The target is a DUF4345 domain-containing protein from Actinomycetota.

Target sequence: MNLRLERRRRRLRGALYLGGAVATSAGLHTMLGGGRSFPPWRRSSPMVESELRFYSAFYVAYGLTLLRTAGRAERDPATVRALAGALFLAGAGRASAWVTVGRPHPLQQALLAIELAAPAFLVAEQAGIDPLSWTRSD

Starting minibinder: FFYYDIAAIPPSSSSAGKRRELRALLAQSPQLVSMAAFLDVLASRIEDANDDDDEVDVALAKFFRSLSKAFLKHRKKLVKKIDKALEELDKQ

Here is the predicted structure of the unmutated complex.
Amino acid sequence: MNLRLERRRRRLRGALYLGGAVATSAGLHTMLGGGRSFPPWRRSSPMVESELRFYSAFYVAYGLTLLRTAGRAERDPATVRALAGALFLAGAGRASAWVTVGRPHPLQQALLAIELAAPAFLVAEQAGIDPLSWTRSD
Amino acid sequence: FFYYDIAAIPPSSSSAGKRRELRALLAQSPQLVSMAAFLDVLASRIEDANDDDDEVDVALAKFFRSLSKAFLKHRKKLVKKIDKALEELDKQ
Repeated sequence: MNLRLERRRRRLRGALYLGGAVATSAGLHTMLGGGRSFPPWRRSSPMVESELRFYSAFYVAYGLTLLRTAGRAERDPATVRALAGALFLAGAGRASAWVTVGRPHPLQQALLAIELAAPAFLVAEQAGIDPLSWTRSD
Repeated sequence: FFYYDIAAIPPSSSSAGKRRELRALLAQSPQLVSMAAFLDVLASRIEDANDDDDEVDVALAKFFRSLSKAFLKHRKKLVKKIDKALEELDKQ
């Protein structure tokens, strides 16, 4: 029981740190490289380049929130669920685009898998920790 | 991560290619509203979880709310730019 709880806590914290570092790094990389950061690795039109950098600011904010939440995941389950919910909705939107528009680039397929699987993982790990830890520490 | 469908659009000098790009940008622009709404949600979660009155959390929440406003303003400007660009293509 205690070893299982500690493993879940470590995995949740690790996933949040890793996801946060990756999201922040990818956002900054896109902010600098724009269209060259995505397949087909070519610079896009000026209007698209501007939009990609604007969207990357959101990913930096999302990544920073993941990094902040990693240190307080046990005390802040609502934020973990909000971050997971947003990621799942992004995956659902990508899946809808796949059905209506057609098969996406393999990178987009990988992102879909992450966007559907990672939220479930985060919520499950948080739920396994939350009831015992938060109740006792109040 | 989100993958941006607009990143896959090749640059084009043809009217058809430019029109396709502008329509893709317009179709994706509502996501800016969703991102702004989510930034406000994140700010609210930070504020609600700030039982220690941490000044870093206060600054972060304010930043996210400012960014949310910036996304909404940008979307309005973007739609206007797209409409003007489509009008110019119609004139050719």

All structures and binding effects here are model predictions, and experiments might show something different.

## Candidate 1: F2Y+R45K

The binder's Phe2 rests against the target's Phe58, Tyr59 and Ala90, with a backbone hydrogen bond to Tyr59, while its Arg45 leans on target Thr79. Computed binding goes down sharply, and no reliable complex emerges. Both mutations look conservative, and we cannot tell which is responsible.

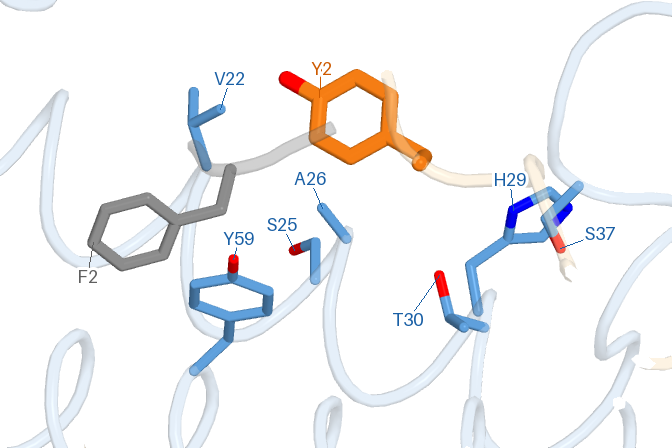
F2Y overlaid on the earlier pose near target His29, Thr30 and Tyr59, with the old side chain gray, the new one orange and target residues blue. Dashes in these pictures mark polar contacts in a single prediction; the text counts only contacts that most of the models share.

## Candidate 2: F1N+A7Q+F38I+R45V

Binder Phe1 only grazes the target, Ala7 meets target Phe38 and Leu52, and Arg45 touches target Thr79. The binder's own Phe38 sits among the target's Phe58, Tyr62, Ala82, Leu83 and Ala86. Predicted affinity falls steeply, leaving no dependable pose. Removing a ring from that largely hydrophobic patch could be costly, but the other mutations may matter too.

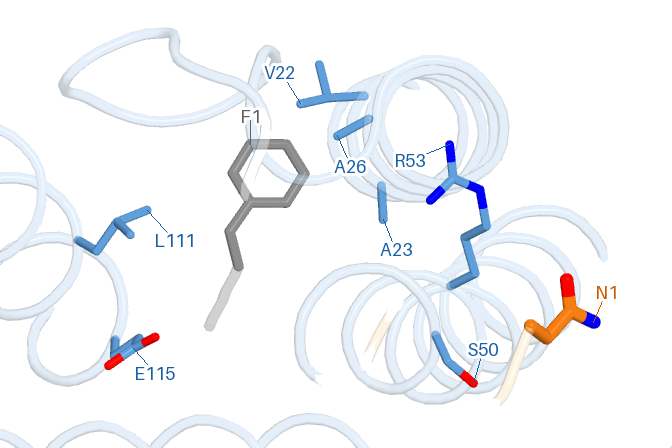
F1N overlaid on the earlier pose, with target Val22, Arg53, Leu111 and Glu115.

## Candidate 3: Y3F+M35Q

In the binder's first helix, Tyr3 brushes target Arg94 and Gln108; in its second, Met35 lies against target Tyr55 and Phe58. The modelled interaction gets stronger, and this becomes the running best. Phe3 now packs against Arg94, Gln35 keeps methionine's partners, and binder Gln31 and Leu32 pick up target Tyr55 and Phe54, respectively. Shedding the hydroxyl may let the ring settle against the arginine, though neither mutation is tested alone.

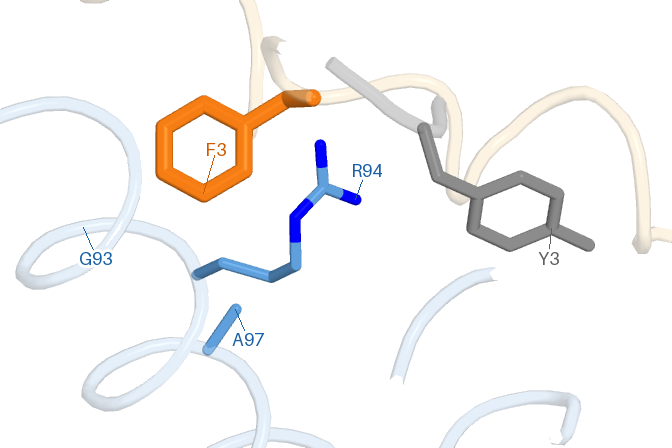
Y3F with the old binder overlaid on the new pose, beside target Gly93, Arg94 and Ala97.

## Candidate 4: E21H

Glu21, in the binder's second helix, hydrogen-bonds to target Ser45 and touches Val48. The mutation is predicted to be very harmful, and the binder has no trustworthy placement. A histidine ring probably cannot reproduce the reach and geometry of the carboxylate at this target loop.

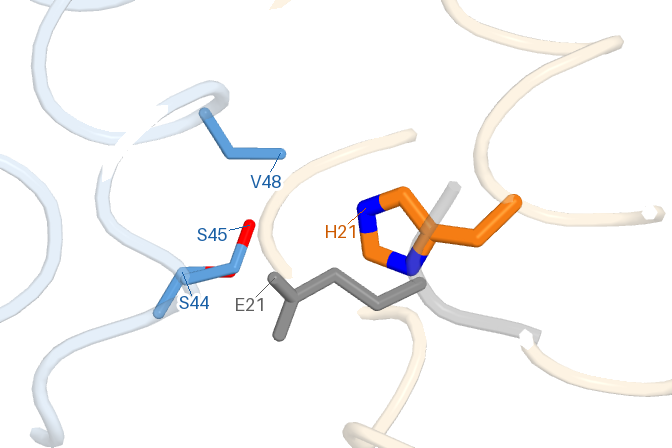
E21H beside target Ser44, Ser45 and Val48.

## Candidate 5: R45L+L67Y

In the running best, Arg45 forms a salt bridge with target Asp76 and touches Ala78, while Leu67 in the third helix skims target Ala57 and Ala61. Predicted affinity is essentially unchanged, and the pair is not kept. Leu45 lies against target Ala78 and Thr79, and Tyr67 against Ala57. New salt bridges, from binder Asp51 and Asp54 to target Arg75 and Arg68, may offset the one lost.

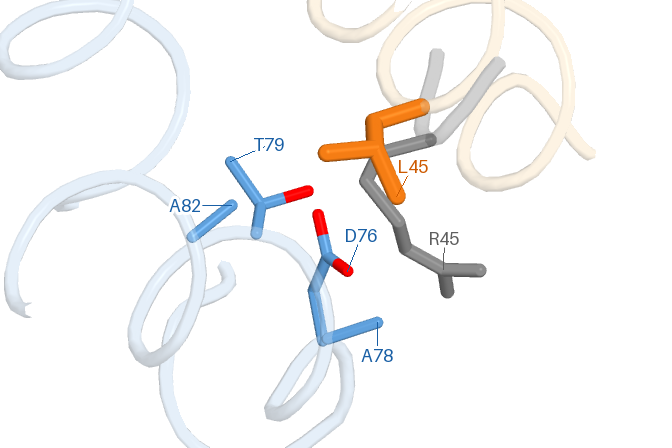
R45L with target Asp76, Ala78, Thr79 and Ala82.

## Candidate 6: K81V

Lys81, in the binder's third helix, lies against target Met47. Computed binding goes down. Valine hardly reaches the methionine, suggesting that lysine's long aliphatic stem provides useful packing.

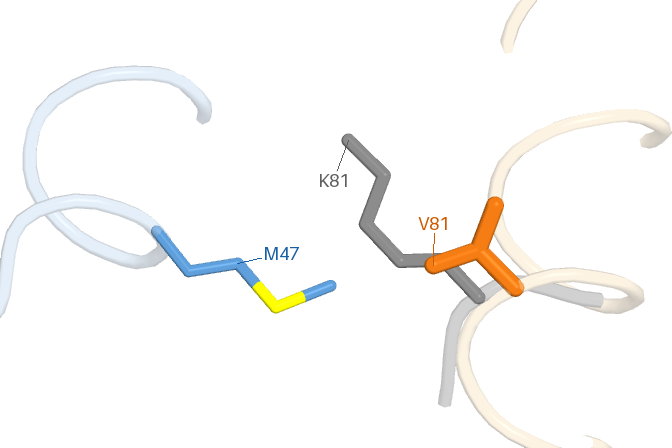
K81V beside target Met47.

## Candidate 7: L32V+R45L

Binder Leu32 contacts the target's Phe54 and Tyr55, and binder Arg45 engages target Asp76 and Ala78. The modelled interaction gets much weaker, with no convincing pose. Since Leu45 is tolerated in candidate 5, albeit alongside Tyr67, suspicion falls on Val32, which is shorter than leucine and less suited to a helix.

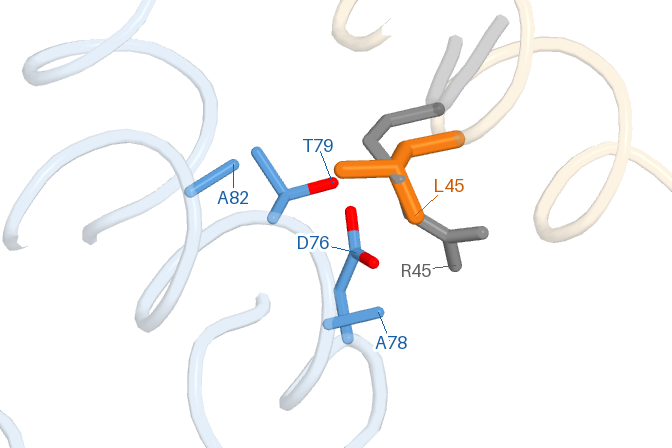
R45L near target Asp76, Ala78, Thr79 and Ala82.

## Candidate 8: F2D+Y4V+L32G+Q35P

Binder Phe2 touches target Phe58, Tyr59, Tyr62 and Ala90, and binder Tyr4 touches target Phe38, Leu52, Tyr55 and Tyr59. The binder's Leu32 and Gln35 together cover target Phe54, Tyr55 and Phe58. These mutations are predicted to diminish binding greatly, and no credible complex forms. They strip away hydrophobic surface while putting glycine and proline into a helix, and either effect could be enough.

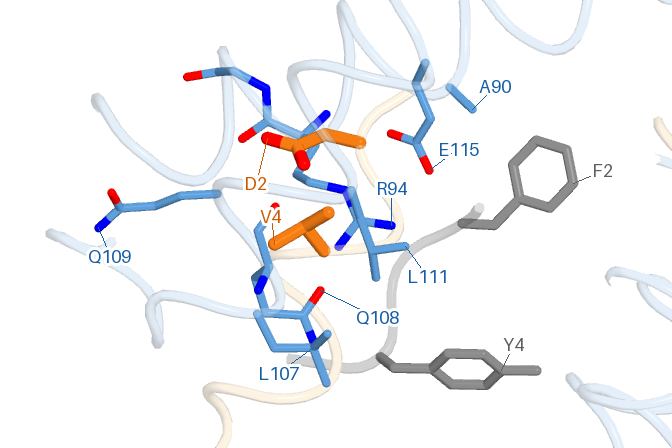
F2D+Y4V overlaid on the earlier pose, with target Ala90, Arg94, Gln108 and Leu111.

## Candidate 9: L39M

Leu39, in the binder's second helix, sits against target Phe58. Predicted affinity falls. Methionine touches the same ring, so the contacts offer no explanation; its greater flexibility may carry a cost.

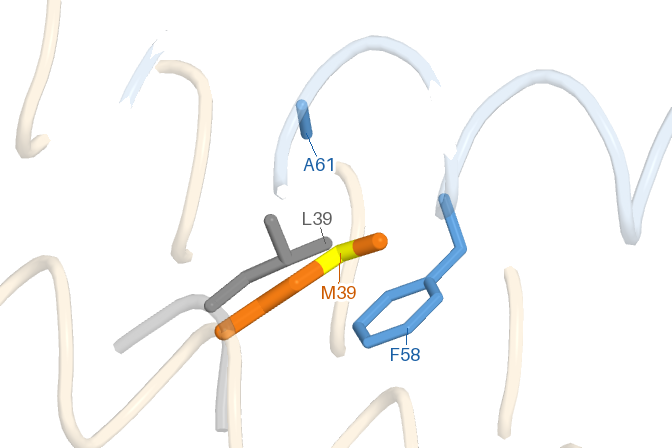
L39M with target Phe58 and Ala61.

## Candidate 10: F64N

Phe64, in the binder's third helix, rests on target Ala61. The mutation is predicted to boost binding and joins the running best. Asn64 hydrogen-bonds to target Thr65, while binder Leu60 gains target Leu64 and Arg68, and binder Phe1 gains target Ala90. A small polar side chain seems to suit the threonine and may let the neighbouring helix turn sit closer.

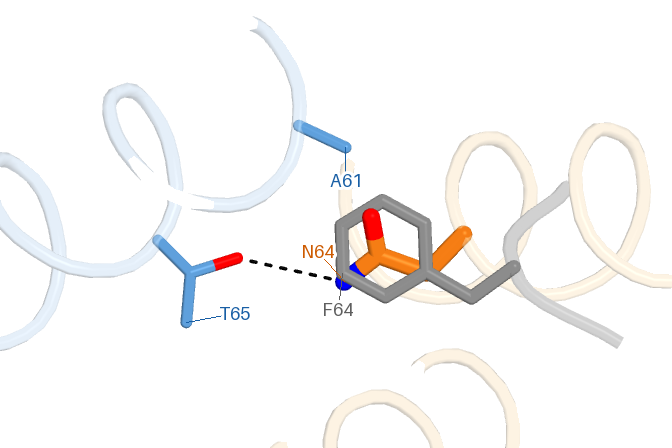
F64N beside target Ala61 and Thr65.

## Candidate 11: L32I

In the running best, Leu32 lies against target Tyr55. The modelled interaction gets weaker. Isoleucine keeps that contact, but binder Ile6 and Gln28 lose theirs with Tyr55, including a backbone hydrogen bond from Gln28, despite gains near the binder's N-terminus. As with valine, branching close to the backbone may fit poorly here.

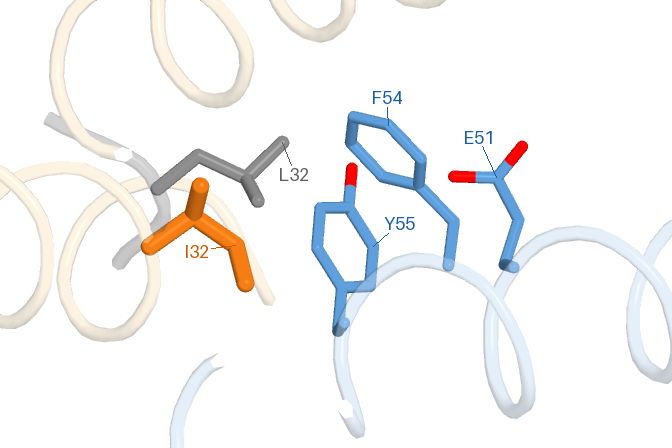
L32I with target Glu51, Phe54 and Tyr55.

## Candidate 12: S29W+H74Y

Binder Ser29 grazes target Tyr55, while binder His74 hydrogen-bonds to target Glu51 and packs against it and Phe54. Computed binding goes down. Trp29 finds no lasting partner, and Tyr74 keeps the packing without the hydrogen bond. Binder Gln28 and Gln31 also give up interactions with Tyr55. The lost bond to Glu51 is a plausible cause, though the tryptophan may contribute.

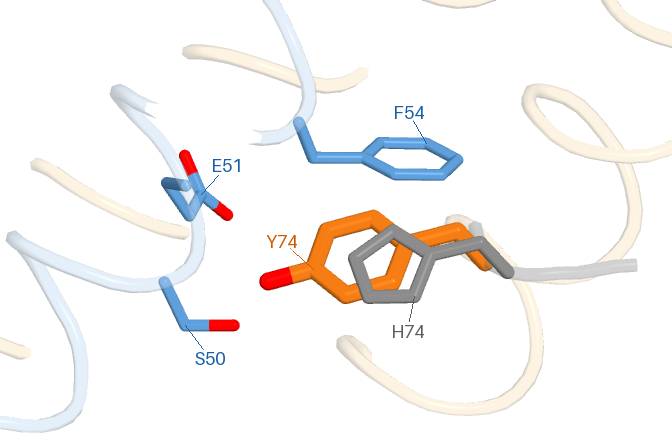
H74Y beside target Ser50, Glu51 and Phe54.

## Candidate 13: L39F+D54S

Binder Leu39 touches target Phe58, and Asp54, in a binder loop, forms a salt bridge with target Arg72. The pair is predicted to be harmful. Phe39 extends to target Ala61 and Tyr62, but Ser54 makes no stable contact, and binder Gln28 and Gln31 again lose interactions with target Tyr55. The missing charge, a ring that displaces its neighbours, or both could outweigh the added packing.

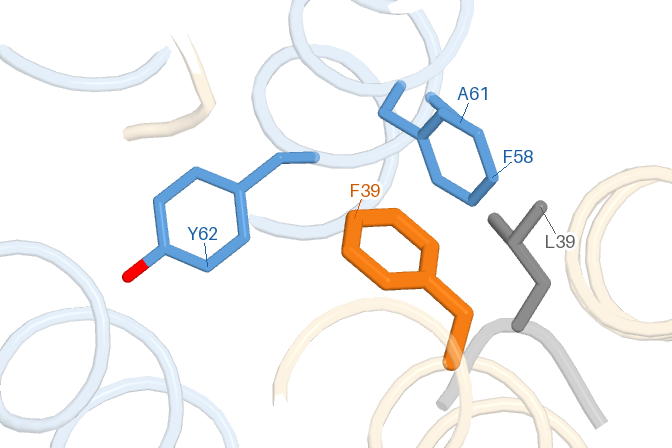
L39F with target Phe58, Ala61 and Tyr62.

## Candidate 14: F1M+L42Q

Binder Phe1 now contacts target Phe58 and Ala90, and binder Leu42 contacts target Thr65 and Leu83. Computed binding holds about level, and the running best stays. Met1 moves to target Tyr59, while Gln42 keeps leucine's partners and adds Tyr62. Binder Ala49 gains a backbone hydrogen bond to target Arg72 as binder Asn64 loses its bond to Thr65, so gains and losses may cancel.

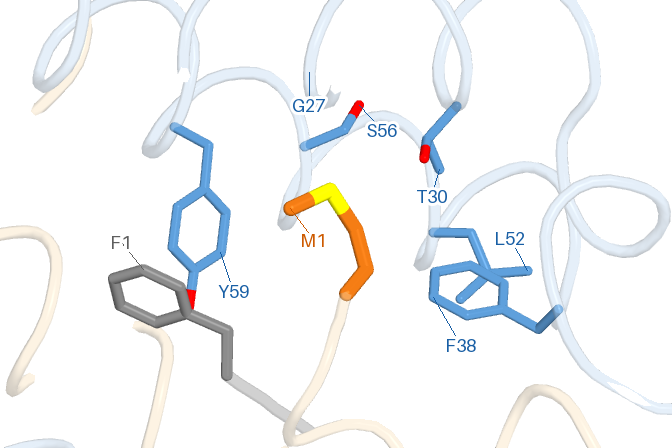
F1M with the old binder overlaid on the new pose, near target Phe38, Leu52 and Tyr59.

## Candidate 15: F2G+Y4G+Q31F+R75N

In the running best, Phe2 touches target Gly93, and Tyr4 only skims target Arg94 and Gln108. Binder Gln31 lies against target Tyr55, and binder Arg75 has no consistent partner. Predicted affinity rises, making this the running best.

The pose shifts. Phe31 settles onto target Leu89, Ala92, Gly93 and Ser96, and Asn75 makes a backbone hydrogen bond with target Tyr55. The two new glycines contribute little contact, but binder Phe1 now reaches Tyr55 and binder Phe3 reaches target Glu51. Small target side chains plausibly leave a shelf for the Phe31 ring, and removing two bulky residues may permit the shift, but the credit belongs to the set.

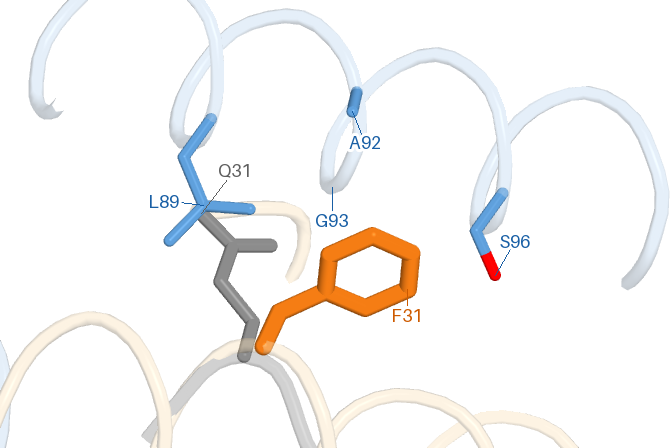
Q31F with the old binder overlaid on the new pose, beside target Leu89, Ala92, Gly93 and Ser96.

## Candidate 16: D5N

Asp5, in the binder's first helix, forms a salt bridge with target Arg94 and also touches Ala97 and Gln108. The modelled interaction gets weaker. Asn5 retains only Ala97, and the nearby binder contacts rearrange. The two side chains are nearly the same size, which points to the negative charge as the useful feature.

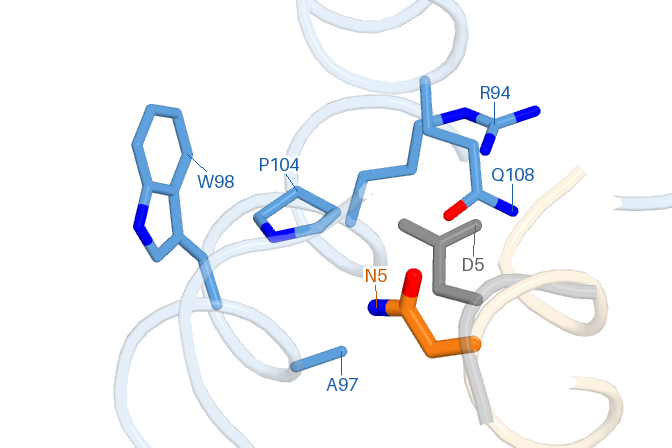
D5N with target Arg94, Ala97 and Gln108.

## Candidate 17: G2F+Q35M+I46Q+N64L

Binder Gly2 lightly brushes target Gly93, Arg94 and Ala97. Binder Gln35 packs against target Phe58, Ala86 and Leu89 and hydrogen-bonds to the Ala86 backbone. At target Thr65, binder Ile46 supplies packing and binder Asn64 a hydrogen bond. Computed binding goes down a long way.

Phe2 finds no stable contact, Met35 returns to target Tyr55 and Phe58, Gln46 hydrogen-bonds to target Arg72, and Leu64 rests on target Ala61. The polar anchors to Ala86 and Thr65 are gone, which may help undo the shifted arrangement, though no single mutation can be blamed.

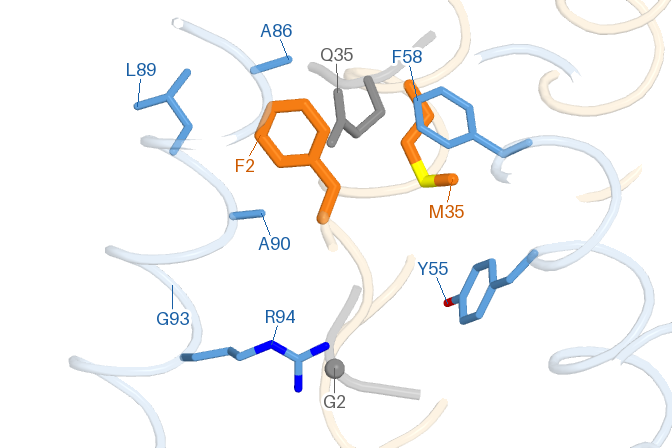
Q35M+G2F with target Tyr55, Phe58, Ala86, Leu89 and Gly93.

## Candidate 18: Q28R

Gln28, in the binder's second helix, hydrogen-bonds to the backbone of target Gly93. The mutation is predicted to diminish binding severely. Arg28 has no lasting contact, and binder Phe1, Phe3 and Asp5 each lose a partner while other contacts form. Arginine is probably too long for this bond, and its charge may be unwelcome near target Arg94.

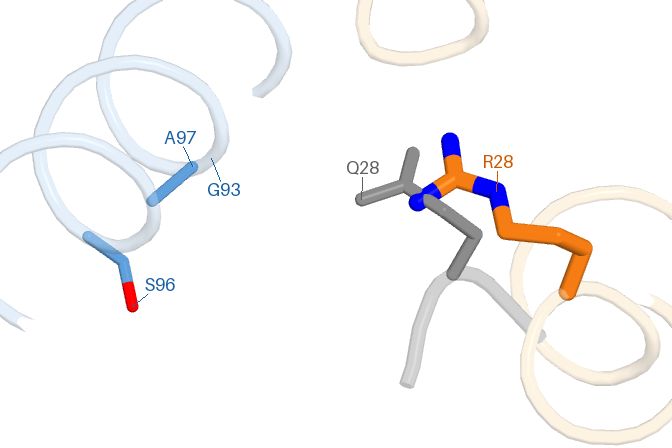
Q28R beside target Gly93, Ser96 and Ala97.

## The best design and its interface

Candidate 15 is the best overall, carrying F2G+Y3F+Y4G+Q31F+M35Q+F64N+R75N. Its predicted binding is far stronger than that of the starting design, and its interface is modelled with confidence.

Final sequence: FGFGDIAAIPPSSSSAGKRRELRALLAQSPFLVSQAAFLDVLASRIEDANDDDDEVDVALAKFNRSLSKAFLKHNKKLVKKIDKALEELDKQ

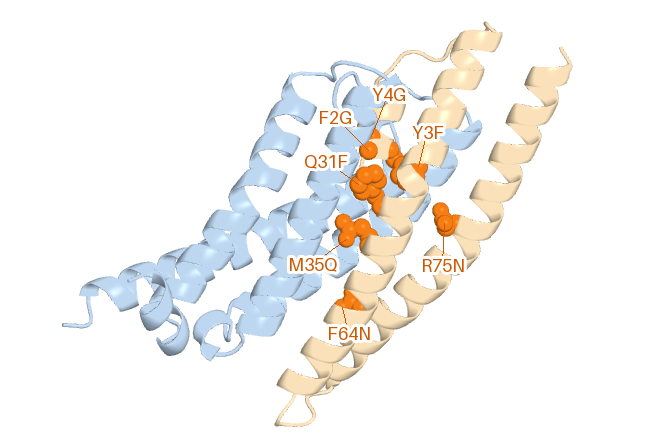
The whole final complex, with the target pale blue, the binder pale orange and side chains that differ from the start as orange spheres.

The predictions favor hydrophobic cover over the target's Phe54, Tyr55 and Phe58, supplied by binder Phe1, Phe3, Leu32, Leu39 and Phe71. Leucine does better than the close relatives tried at 32 and 39. Binder Phe31 and Phe38 lay rings along the target helix running from Ala82 to Ser96, and the long stem of binder Lys81 reaches target Met47. Binder positions 2 and 4 need no bulk in the final pose.

Around that core, the predictions favor well-matched polar groups: binder Glu21 for target Ser45, Gln28 and Gln35 for the target backbone at Gly93 and Ala86, Asn64 for target Thr65, and His74 for target Glu51. Acidic binder residues at 5, 54 and 57 answer the target's Arg94, Arg68 and Arg72. The evidence is most direct at binder positions 5, 21, 28, 32, 39, 64 and 81, where mutations are tested singly. The predictions argue against neutralizing Asp5, putting histidine at 21 or arginine at 28, placing β-branched residues at 32 or 81, and restoring a bulky hydrophobic group at 64.